# Side-chain swaps in an antibody Fv against a YolD-like protein

The target was a YolD-like family protein from Bacillales: MLDENQTEEFDLRIAYATEYNHAVKLTVWDEGFTHDITGCVHYVDPITHELRIEIQPGEYERVAFDGVVGVNVLN

The starting binder was an antibody Fv: VH: QVQLVQSGAEVKKPGASVKVSCKASGYTFTRQIIHWVRQAPGQGLEWMGWIVLNGVLKNYAQKVQGRVTMTADTSTSTAYMDLRSLRSDDTAVYYCARLDPDLPELVWGQGTTVTVSS VL: DIVMTQTPLSLSVTPGQPASISCKSSQSLDFGDGDSGLYWYLQKPGQPPQLLIYEVSNLESGVPDRFSGSGSGTDFTLKISRVEAEDVGIYYCMQSLDKPPTFGQGTKVEIK

The two are predicted to dock like this:
């Protein structure tokens, strides 16, 4: 479970990566497990509460925003 | 059980600013998203922007870019929309809305009427 | 911005009869997983909008099953199998595939 400081820090990294079009590695909690998704943030969907991550050109993953428990900005 | 309560109606002159508040009650504050949507008299819905209630992630509609600032106060679970350099065509009902954490639906505030007139 | 075009803009329906509303988008709303970022809202007189259908065809909790949604790509349809007096209002389609979310012009449904 993330505290407010961790959540804020990760959201800052998402905002930075989105603005500068950097790839991210997301650590995602889903159904009792974590896994990594790497790609560029295409859209923060405020209606579905999801991130859409472009993992390969034209190929997208839908990631529940509340499931993101880690964010690393890549170069 | 989830409620959004907005600040009261405002009457403003052209060139002034208005700050509308939206207080959320109920669930956790983390990564909650507040939408701002307005509706001019006799017109359809116009999406203005959204903000995560930690104040970090936000997005503004291009039409209001440069005149709007959305902020959040996590200690009071309140989102704010500040619209500057008001024009008569900013006259509208301004709604805030958030996703219900238990149901896949938006919960809407009661609306705030902003009237801009000379 | 993705432009959402609704037809008709106004519908006058005899109670108990079906109604159909078309929504076309200026570009595909497909997520690529079989779903699309297309939503339907109803705004009853004097009320804020309420969600009816999310992601094309999924009924929101508490919405009667006389409402249905269908479509893909750029063409979507909302159907009401038997219009009731409580269904009066303005229906909006909305997309959230790409920023900013955008609404159609609205379709006013009334009882004749």
């Amino acid at each position: 479970m993330l505290d407010e400081n961790q959540t804020e820090e990760f959201d800052l990294r998402i905002a930075y990566a989105t603005e500068y079009n950097h790839a991210v590695k997301l650590t995602v909690w889903d159904e009792g497990f974590t896994h990594d998704i790497t790609g560029c943030v295409h859209y923060v969907d405020p209606i579905t509460h999801e991130l859409r991550i472009e993992i390969q050109p034209g190929e997208y993953e839908r990631v529940a925003f509340d499931g993101v428990v880690g964010v690393n900005v890549l170069n | 059980q989830v409620q959004l309560v907005q600040s009261g109606a405002e009457v403003k002159k052209p060139g002034a600013s208005v700050k509308v508040s939206c207080k959320a009650s109920g669930y956790t504050f983390t990564r909650q998203i507040i939408h701002w949507v307005r509706q001019a008299p006799g017109q359809g819905l116009e999406w203005m922007g959204w903000i995560v209630l930690n104040g970090v992630l936000k997005n503004y509609a291009q039409k209001v870019q440069g005149r709007v600032t959305m902020t959040a106060d996590t200690s009071t679970s309140t989102a704010y929309m500040d619209l500057r350099s008001l024009r008569s065509d900013d006259t509208a009902v301004y709604y805030c809305a958030r996703l219900d954490p238990d149901l896949p639906e938006l919960v809407w505030g009661q609306g705030t009427t902003v009237t801009v007139s000379s | 911005d993705i432009v959402m075009t609704q037809t008709p803009l106004s519908l006058s329906v005899t109670p108990g009869q079906p109604a159909s509303i078309s929504c076309k988008s200026s570009q595909s709303l497909d997520f690529g997983d079989g779903d699309s970022g297309l939503y339907w809202y109803l705004q009853k007189p004097g009320q804020p909008p309420q969600l009816l259908i999310y992601e094309v065809s999924n009924l929101e909790s508490g919405v009667p099953d006389r409402f249905s949604g269908s479509g893909s790509g750029t063409d979507f349809t909302l159907k009401i199998s038997r219009v009731e007096a409580e269904d009066v209002g303005i229906y909006y389609c909305m997309q959230s595939l790409d920023k900013p979310p955008t609404f159609g012009q609205g379709t006013k449904v009334e009882i004749k």

Binding was never measured; every structure and outcome described here came from computational prediction. Numbering is sequential along each chain. Binder residues are marked VH or VL, and unmarked residues belong to the target.

## The site

In the starting model, VH lay against a helical surface bearing Thr7, Asp11, Ile14, Ala15 and Phe65. Both chains met at the target loop running from Pro46 to His49. VL continued onto the neighbouring strands, which presented Tyr43, Asp45, Arg52 and Arg62.

Each variant was built on the best design so far, called the reference, and compared with it. The starting Fv was the first reference.

## VH R31L + VL L97V

VH Arg31, in CDR-H1, formed a salt bridge with Asp11, lay against Thr7 and Phe65, and hydrogen-bonded to His49 and the Phe65 backbone. VL Leu97, in CDR-L3, bonded to Arg52 through its backbone.

Carrying both swaps, the binder was predicted to interact far more weakly than the reference, and they were dropped. No reliable pose emerged. Leucine cannot reproduce arginine's charge pairing, a plausible cause, although the swaps were not separated.

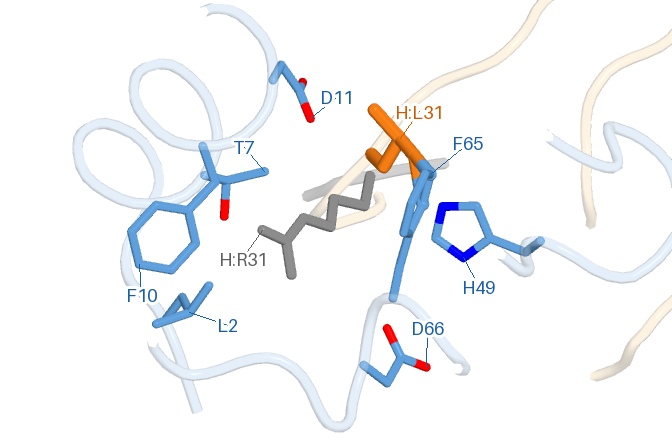
VH R31L, with the old side chain gray, the new one orange, and target residues including Thr7, Asp11 and Phe65 blue. The close-ups each come from a single predicted structure, whose polar contacts are dashed; the text counts only contacts that most of the models share.

## VH N54S

VH Asn54, in CDR-H2, hydrogen-bonded to Asp11.

The computed effect of serine on binding was about flat, so the reference stood. The shorter side chain only grazed Asp11, suggesting that this hydrogen bond contributed little.

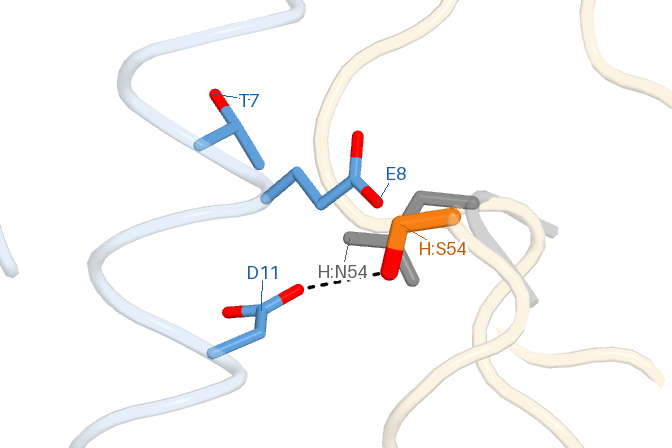
VH N54S beside target Thr7, Glu8 and Asp11.

## VL Y39R

VL Tyr39, in CDR-L1, rested against Ile47 of the target loop.

Arginine was predicted to be detrimental to binding and was not kept. The complex could not be placed with confidence. Probably a flexible, charged side chain made a poor substitute for an aromatic ring beside nonpolar Ile47.

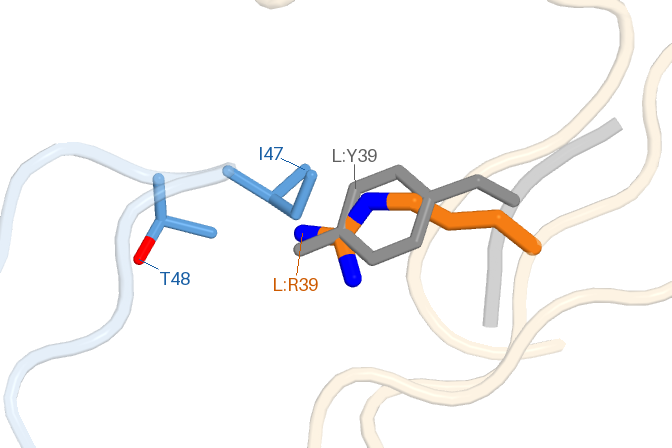
VL Y39R beside target Ile47 and Thr48.

## VL F31L + VL G37Y

In CDR-L1, VL Phe31 lay against Arg52 and Arg62, while VL Gly37 had no consistent contact.

The pair improved predicted binding and became the reference. VL Leu31 touched Arg52 and Tyr60, and VL Tyr37 now covered both arginines. Elsewhere, VH Phe29 reached His49, VH Thr30 left Thr7, and VL Asp33 lost its salt bridge to Arg62. Aromatic rings pack well against arginine's flat charged group, so relocating the ring while adding a Tyr60 contact may explain the joint gain.

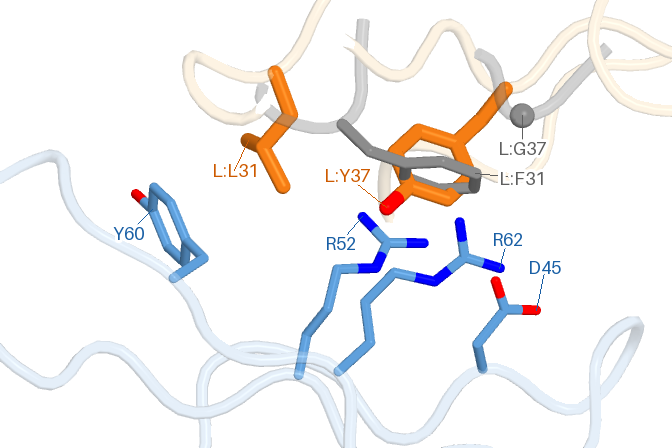
VL F31L + VL G37Y beside target Arg52, Tyr60 and Arg62.

## VH R31L + VL Y37K

VH Arg31 paired with Asp11 and bonded to the backbones of Phe65 and Val68. VL Tyr37 lay across Arg52 and Arg62.

This binder was expected to be far looser than the reference and was discarded. With no dependable pose, the reasons remained conjecture: leucine removed the polar interactions of the VH arginine, while lysine put a positive charge beside two target arginines.

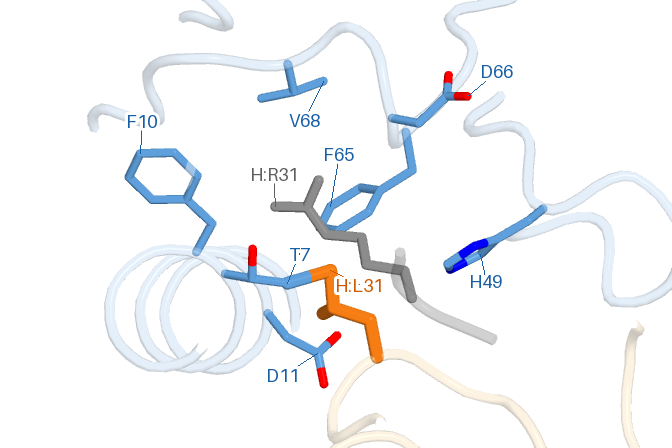
VH R31L beside target Asp11, His49, Phe65 and Val68.

## VL E55V + VL D98N

VL Glu55, in CDR-L2, formed a salt bridge with Arg62. VL Asp98, in CDR-L3, only brushed Tyr43.

The variant was modelled as a far worse binder than the reference and was set aside. Its placement on the target was uncertain. Both swaps removed negative charge from the chain facing the target's arginines, which may have weakened the attraction.

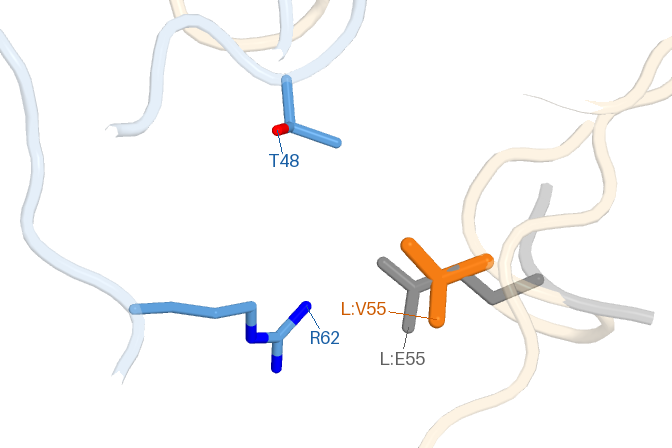
VL E55V beside target Thr48 and Arg62.

## VH V56A + VH D102R

VH Val56, in CDR-H2, touched Glu8, Asp11 and Leu12 on the helix. VH Asp102, in CDR-H3, had no stable partner.

With these swaps, the predicted interaction was stronger, and the variant became the reference. VH Ala56 still touched Asp11 and Leu12, while VH Arg102 lay against His49 and hydrogen-bonded to it. VH Leu99 shifted from His49 to Ile47, and VH Phe29 left His49. Arginine's longer reach, reduced bulk against the helix, or both could have helped.

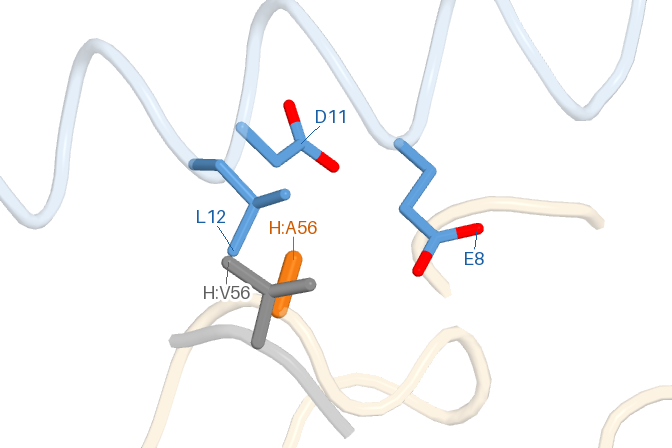
VH V56A beside target Glu8, Asp11 and Leu12.

## VH N54S + VL S96N

VH Asn54 touched Glu8 and bonded to Asp11. VL Ser96, in CDR-L3, hydrogen-bonded to Tyr43 and Asp45, touched Ile47, and bonded to Arg52 through its backbone.

The computed outcome was negative for binding, leaving the reference unchanged. Both new residues preserved these interactions, so the contacts did not readily explain the loss. VL Asn96 also pressed against Tyr43, perhaps a sign of crowding. VH N54S had been neutral in an earlier background, which cast suspicion on the VL swap without proving it responsible.

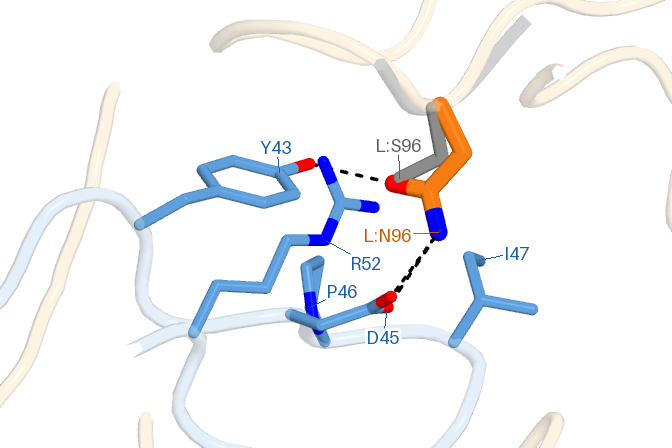
VL S96N beside target Tyr43, Asp45, Ile47 and Arg52.

## VH N54H + VH D100F

VH Asn54 contacted Glu8 and Asp11, and VH Asp100, in CDR-H3, leaned on His49.

The pair was predicted to harm binding and was not retained. VH His54 lost the Asp11 bond and merely skimmed Glu4 and Thr7. VH Phe100 touched Thr48 and His49, and CDR-H1 gained contacts with His49 and Asp66. The bulkier residues may have shifted VH unfavourably; added contacts did not guarantee a better prediction.

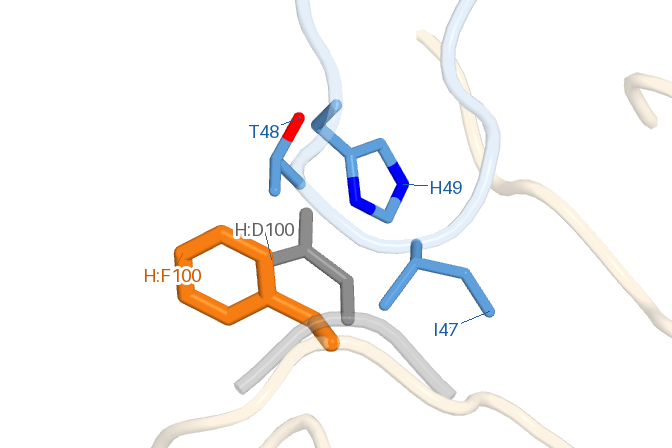
VH D100F beside target Ile47, Thr48 and His49.

## VL S96Y + VL L97V

VL Ser96 sat among Tyr43, Asp45 and Ile47, and both it and VL Leu97 made backbone hydrogen bonds to Arg52.

These swaps greatly reduced predicted binding and were dropped. No trustworthy pose was found. Tyrosine was probably too large for the serine's niche, though branched valine could also have disturbed the loop backbone.

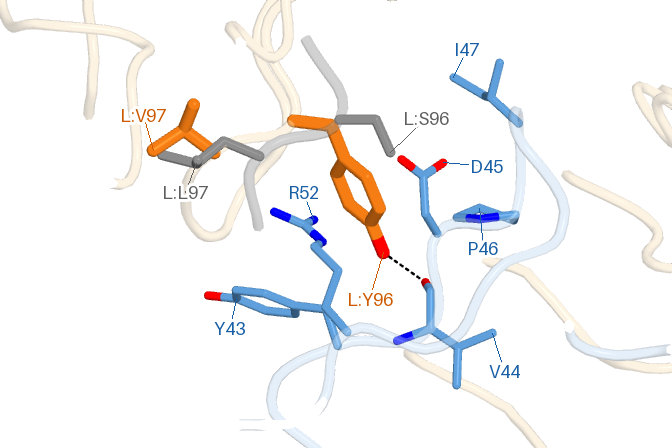
VL S96Y + VL L97V beside target Tyr43, Asp45, Ile47 and Arg52.

## VL L31E

VL Leu31 lay against Arg52 and Tyr60 on the target's strands.

With glutamate, the binder was expected to be tighter, and it became the reference. VL Glu31 kept the Tyr60 contact, formed a salt bridge with Arg52 and hydrogen-bonded to His42. This single swap suggested that a complementary charge suited the position better than nonpolar packing alone.

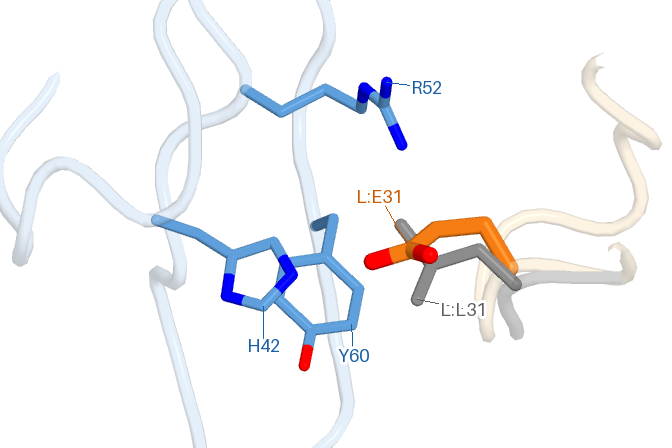
VL L31E beside target His42, Arg52 and Tyr60.

## VL S96G

The side chain of VL Ser96 bonded to Tyr43 and Asp45, next to Ile47.

The glycine variant was a worse binder than the reference in the prediction, so serine stayed. Only the backbone bond to Arg52 survived at this position. New contacts elsewhere, including a salt bridge from VH Arg102 to Glu50, apparently could not make up for the missing hydroxyl and a more flexible loop.

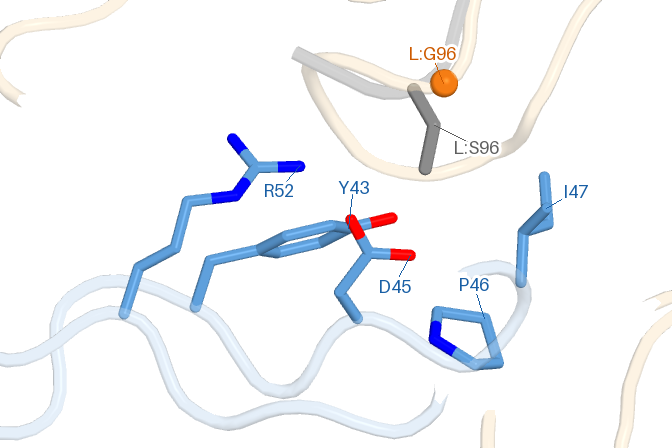
VL S96G beside target Tyr43, Asp45, Ile47 and Arg52.

## VH L57M

VH Leu57, in CDR-H2, nestled against Asp11, Ile14, Ala15 and Phe65.

Carrying methionine, the binder formed a weaker modelled interaction than the reference, and leucine was retained. VH Met57 gained Val44 but lost Ala15. Since both side chains are hydrophobic, leucine's branched shape and lower flexibility probably made the difference.

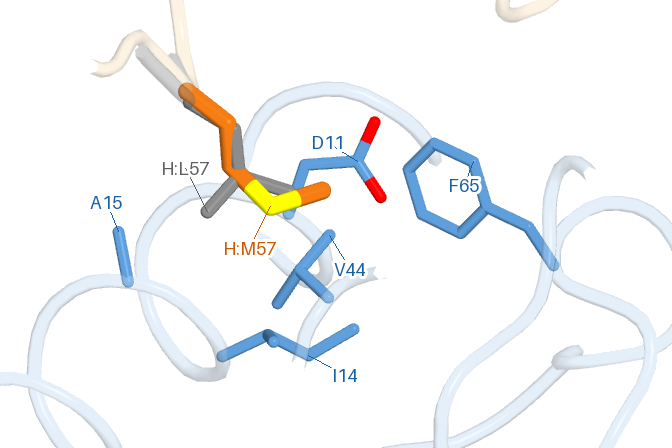
VH L57M beside target Ile14, Ala15, Val44 and Phe65.

## VH L57D + VL Y39F

VH Leu57 occupied the largely nonpolar patch beside Asp11, and VL Tyr39 touched Ile47.

The computed result was strongly negative for binding, and neither swap was kept. VH Asp57 retained only Ala15, whereas VL Phe39 held Ile47 and added Thr48. VL Ser96 also lost its bond to Tyr43. A carboxylate on a hydrophobic patch, close to acidic Asp11, seemed the likelier problem, though it was not tested alone.

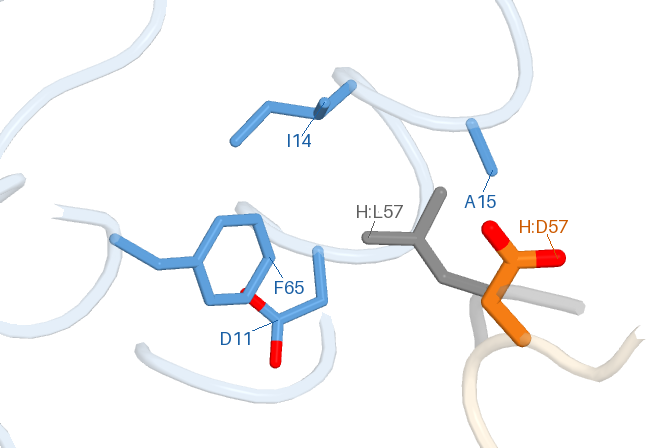
VH L57D beside target Asp11, Ile14, Ala15 and Phe65.

## VH R31D + VH L99I

VH Arg31 linked Asp11 with the backbones of Phe65 and Val68. VH Leu99, in CDR-H3, rested on Ile47.

The pair was predicted to be highly detrimental, and the reference stood. VH Asp31 scarcely reached Thr7 and His49, and VH Ile99 only grazed Pro46 and Ile47. Reversing the charge probably turned attraction to Asp11 into repulsion, and looser packing on the loop may have added to the cost.

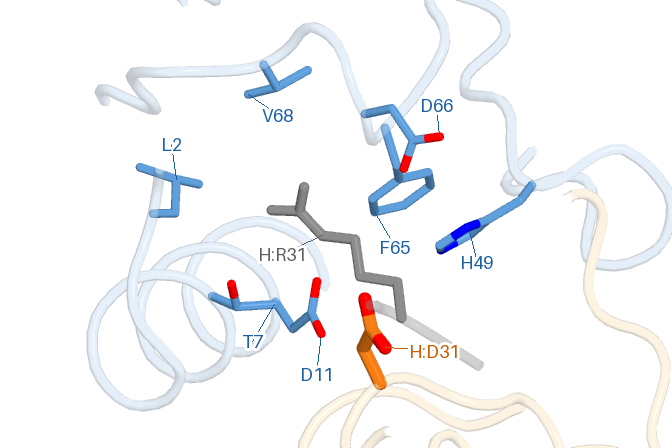
VH R31D beside target Thr7, Asp11, His49 and Phe65.

## VH L57H + VL E31Q

VH Leu57 covered the patch around Ile14 and Phe65, while VL Glu31 engaged His42, Arg52 and Tyr60.

This variant sharply reduced predicted binding and was discarded. It yielded no convincing pose. Histidine brought a polar ring to a nonpolar surface, and glutamine lacked the charge to pair with Arg52; either could have contributed.

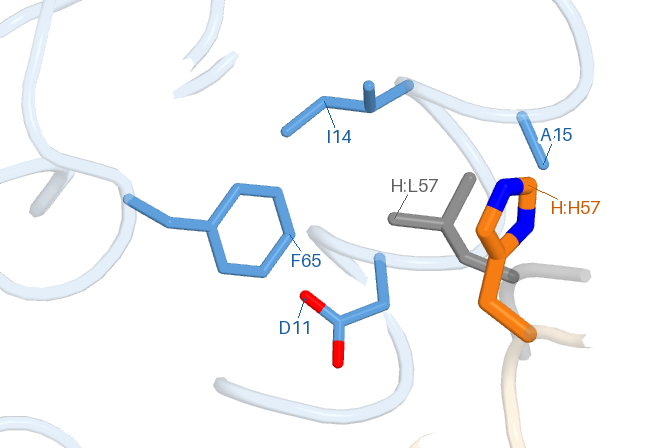
VH L57H beside target Asp11, Ile14, Ala15 and Phe65.

## VH P101T + VL G32S

VH Pro101, in CDR-H3, lay against Thr48 and His49. VL Gly32, in CDR-L1, made only glancing contact with Gly58 and Tyr60.

The binder was expected to be tighter than the reference, and both swaps were kept. VH Thr101 hydrogen-bonded to the Ile47 backbone through both its backbone and its side chain. VL Ser32 bonded to the Gly58 backbone, and VL Asp33 gained contact with Arg62. Proline lacks a backbone NH and neither old residue had a hydroxyl, so new hydrogen-bond donors plausibly explained the joint gain.

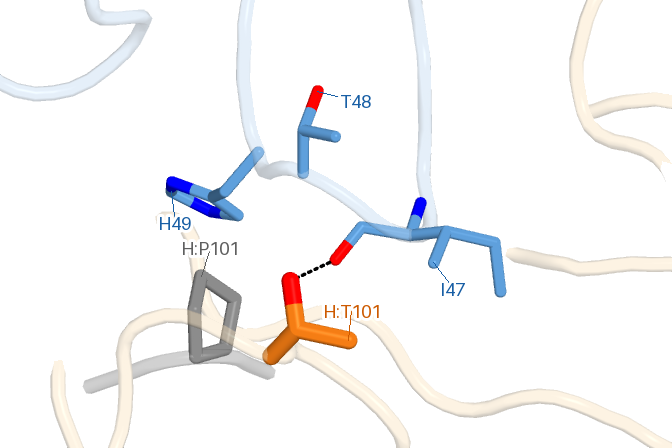
VH P101T beside target Ile47, Thr48 and His49.

## The final design

The best design overall was this last variant: VH: QVQLVQSGAEVKKPGASVKVSCKASGYTFTRQIIHWVRQAPGQGLEWMGWIVLNGALKNYAQKVQGRVTMTADTSTSTAYMDLRSLRSDDTAVYYCARLDTRLPELVWGQGTTVTVSS VL: DIVMTQTPLSLSVTPGQPASISCKSSQSLDESDGDSYLYWYLQKPGQPPQLLIYEVSNLESGVPDRFSGSGSGTDFTLKISRVEAEDVGIYYCMQSLDKPPTFGQGTKVEIK

It carried VH V56A + P101T + D102R and VL F31E + G32S + G37Y, with VL position 31 reaching glutamate by way of leucine. It was predicted to bind far better than the starting Fv, through a confidently modelled interface. In that model, VL Asp35 and VL Glu55 both formed salt bridges with Arg62, while VH Arg102 no longer made a steady contact.

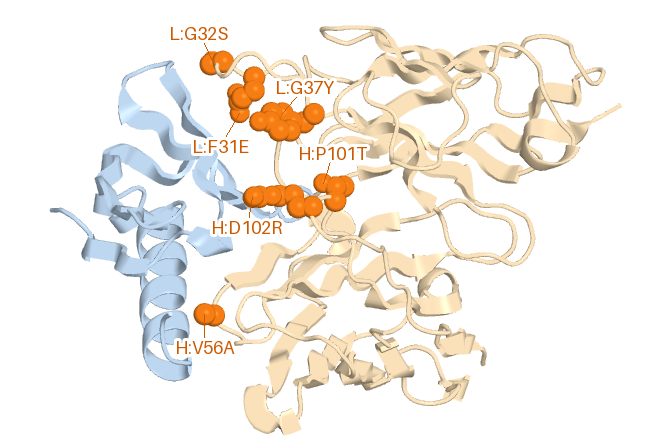
The final complex, with the target pale blue, the binder pale orange, and side chains that differ from the start shown as orange spheres.

## What this target wants from a binder

On the helical surface, the predictions favored arginine at VH 31, spanning Asp11 and the backbones of Phe65 and Val68, and leucine at VH 57, where even methionine fell short. VH 54 tolerated serine as a lone swap.

Around the Ile47 loop, they favored tyrosine over arginine at VL 39 and a small hydroxyl side chain at VL 96. Threonine at VH 101 and serine at VL 32, both bonding to target backbone, were favored as a pair, as were alanine at VH 56 and arginine at VH 102.

Against Arg52 and Arg62, they favored an acidic and aromatic surface. Glutamate at VL 31 had the most direct support, while tyrosine at VL 37 and glutamate at VL 55 were judged only through paired swaps.

The predictions argued against resizing VL Ser96 or putting positive charge at VL 39. On the evidence of paired swaps, they also disfavored replacing VH Arg31, making VH 57 polar, and stripping negative charge from the VL surface that faced the target's arginines.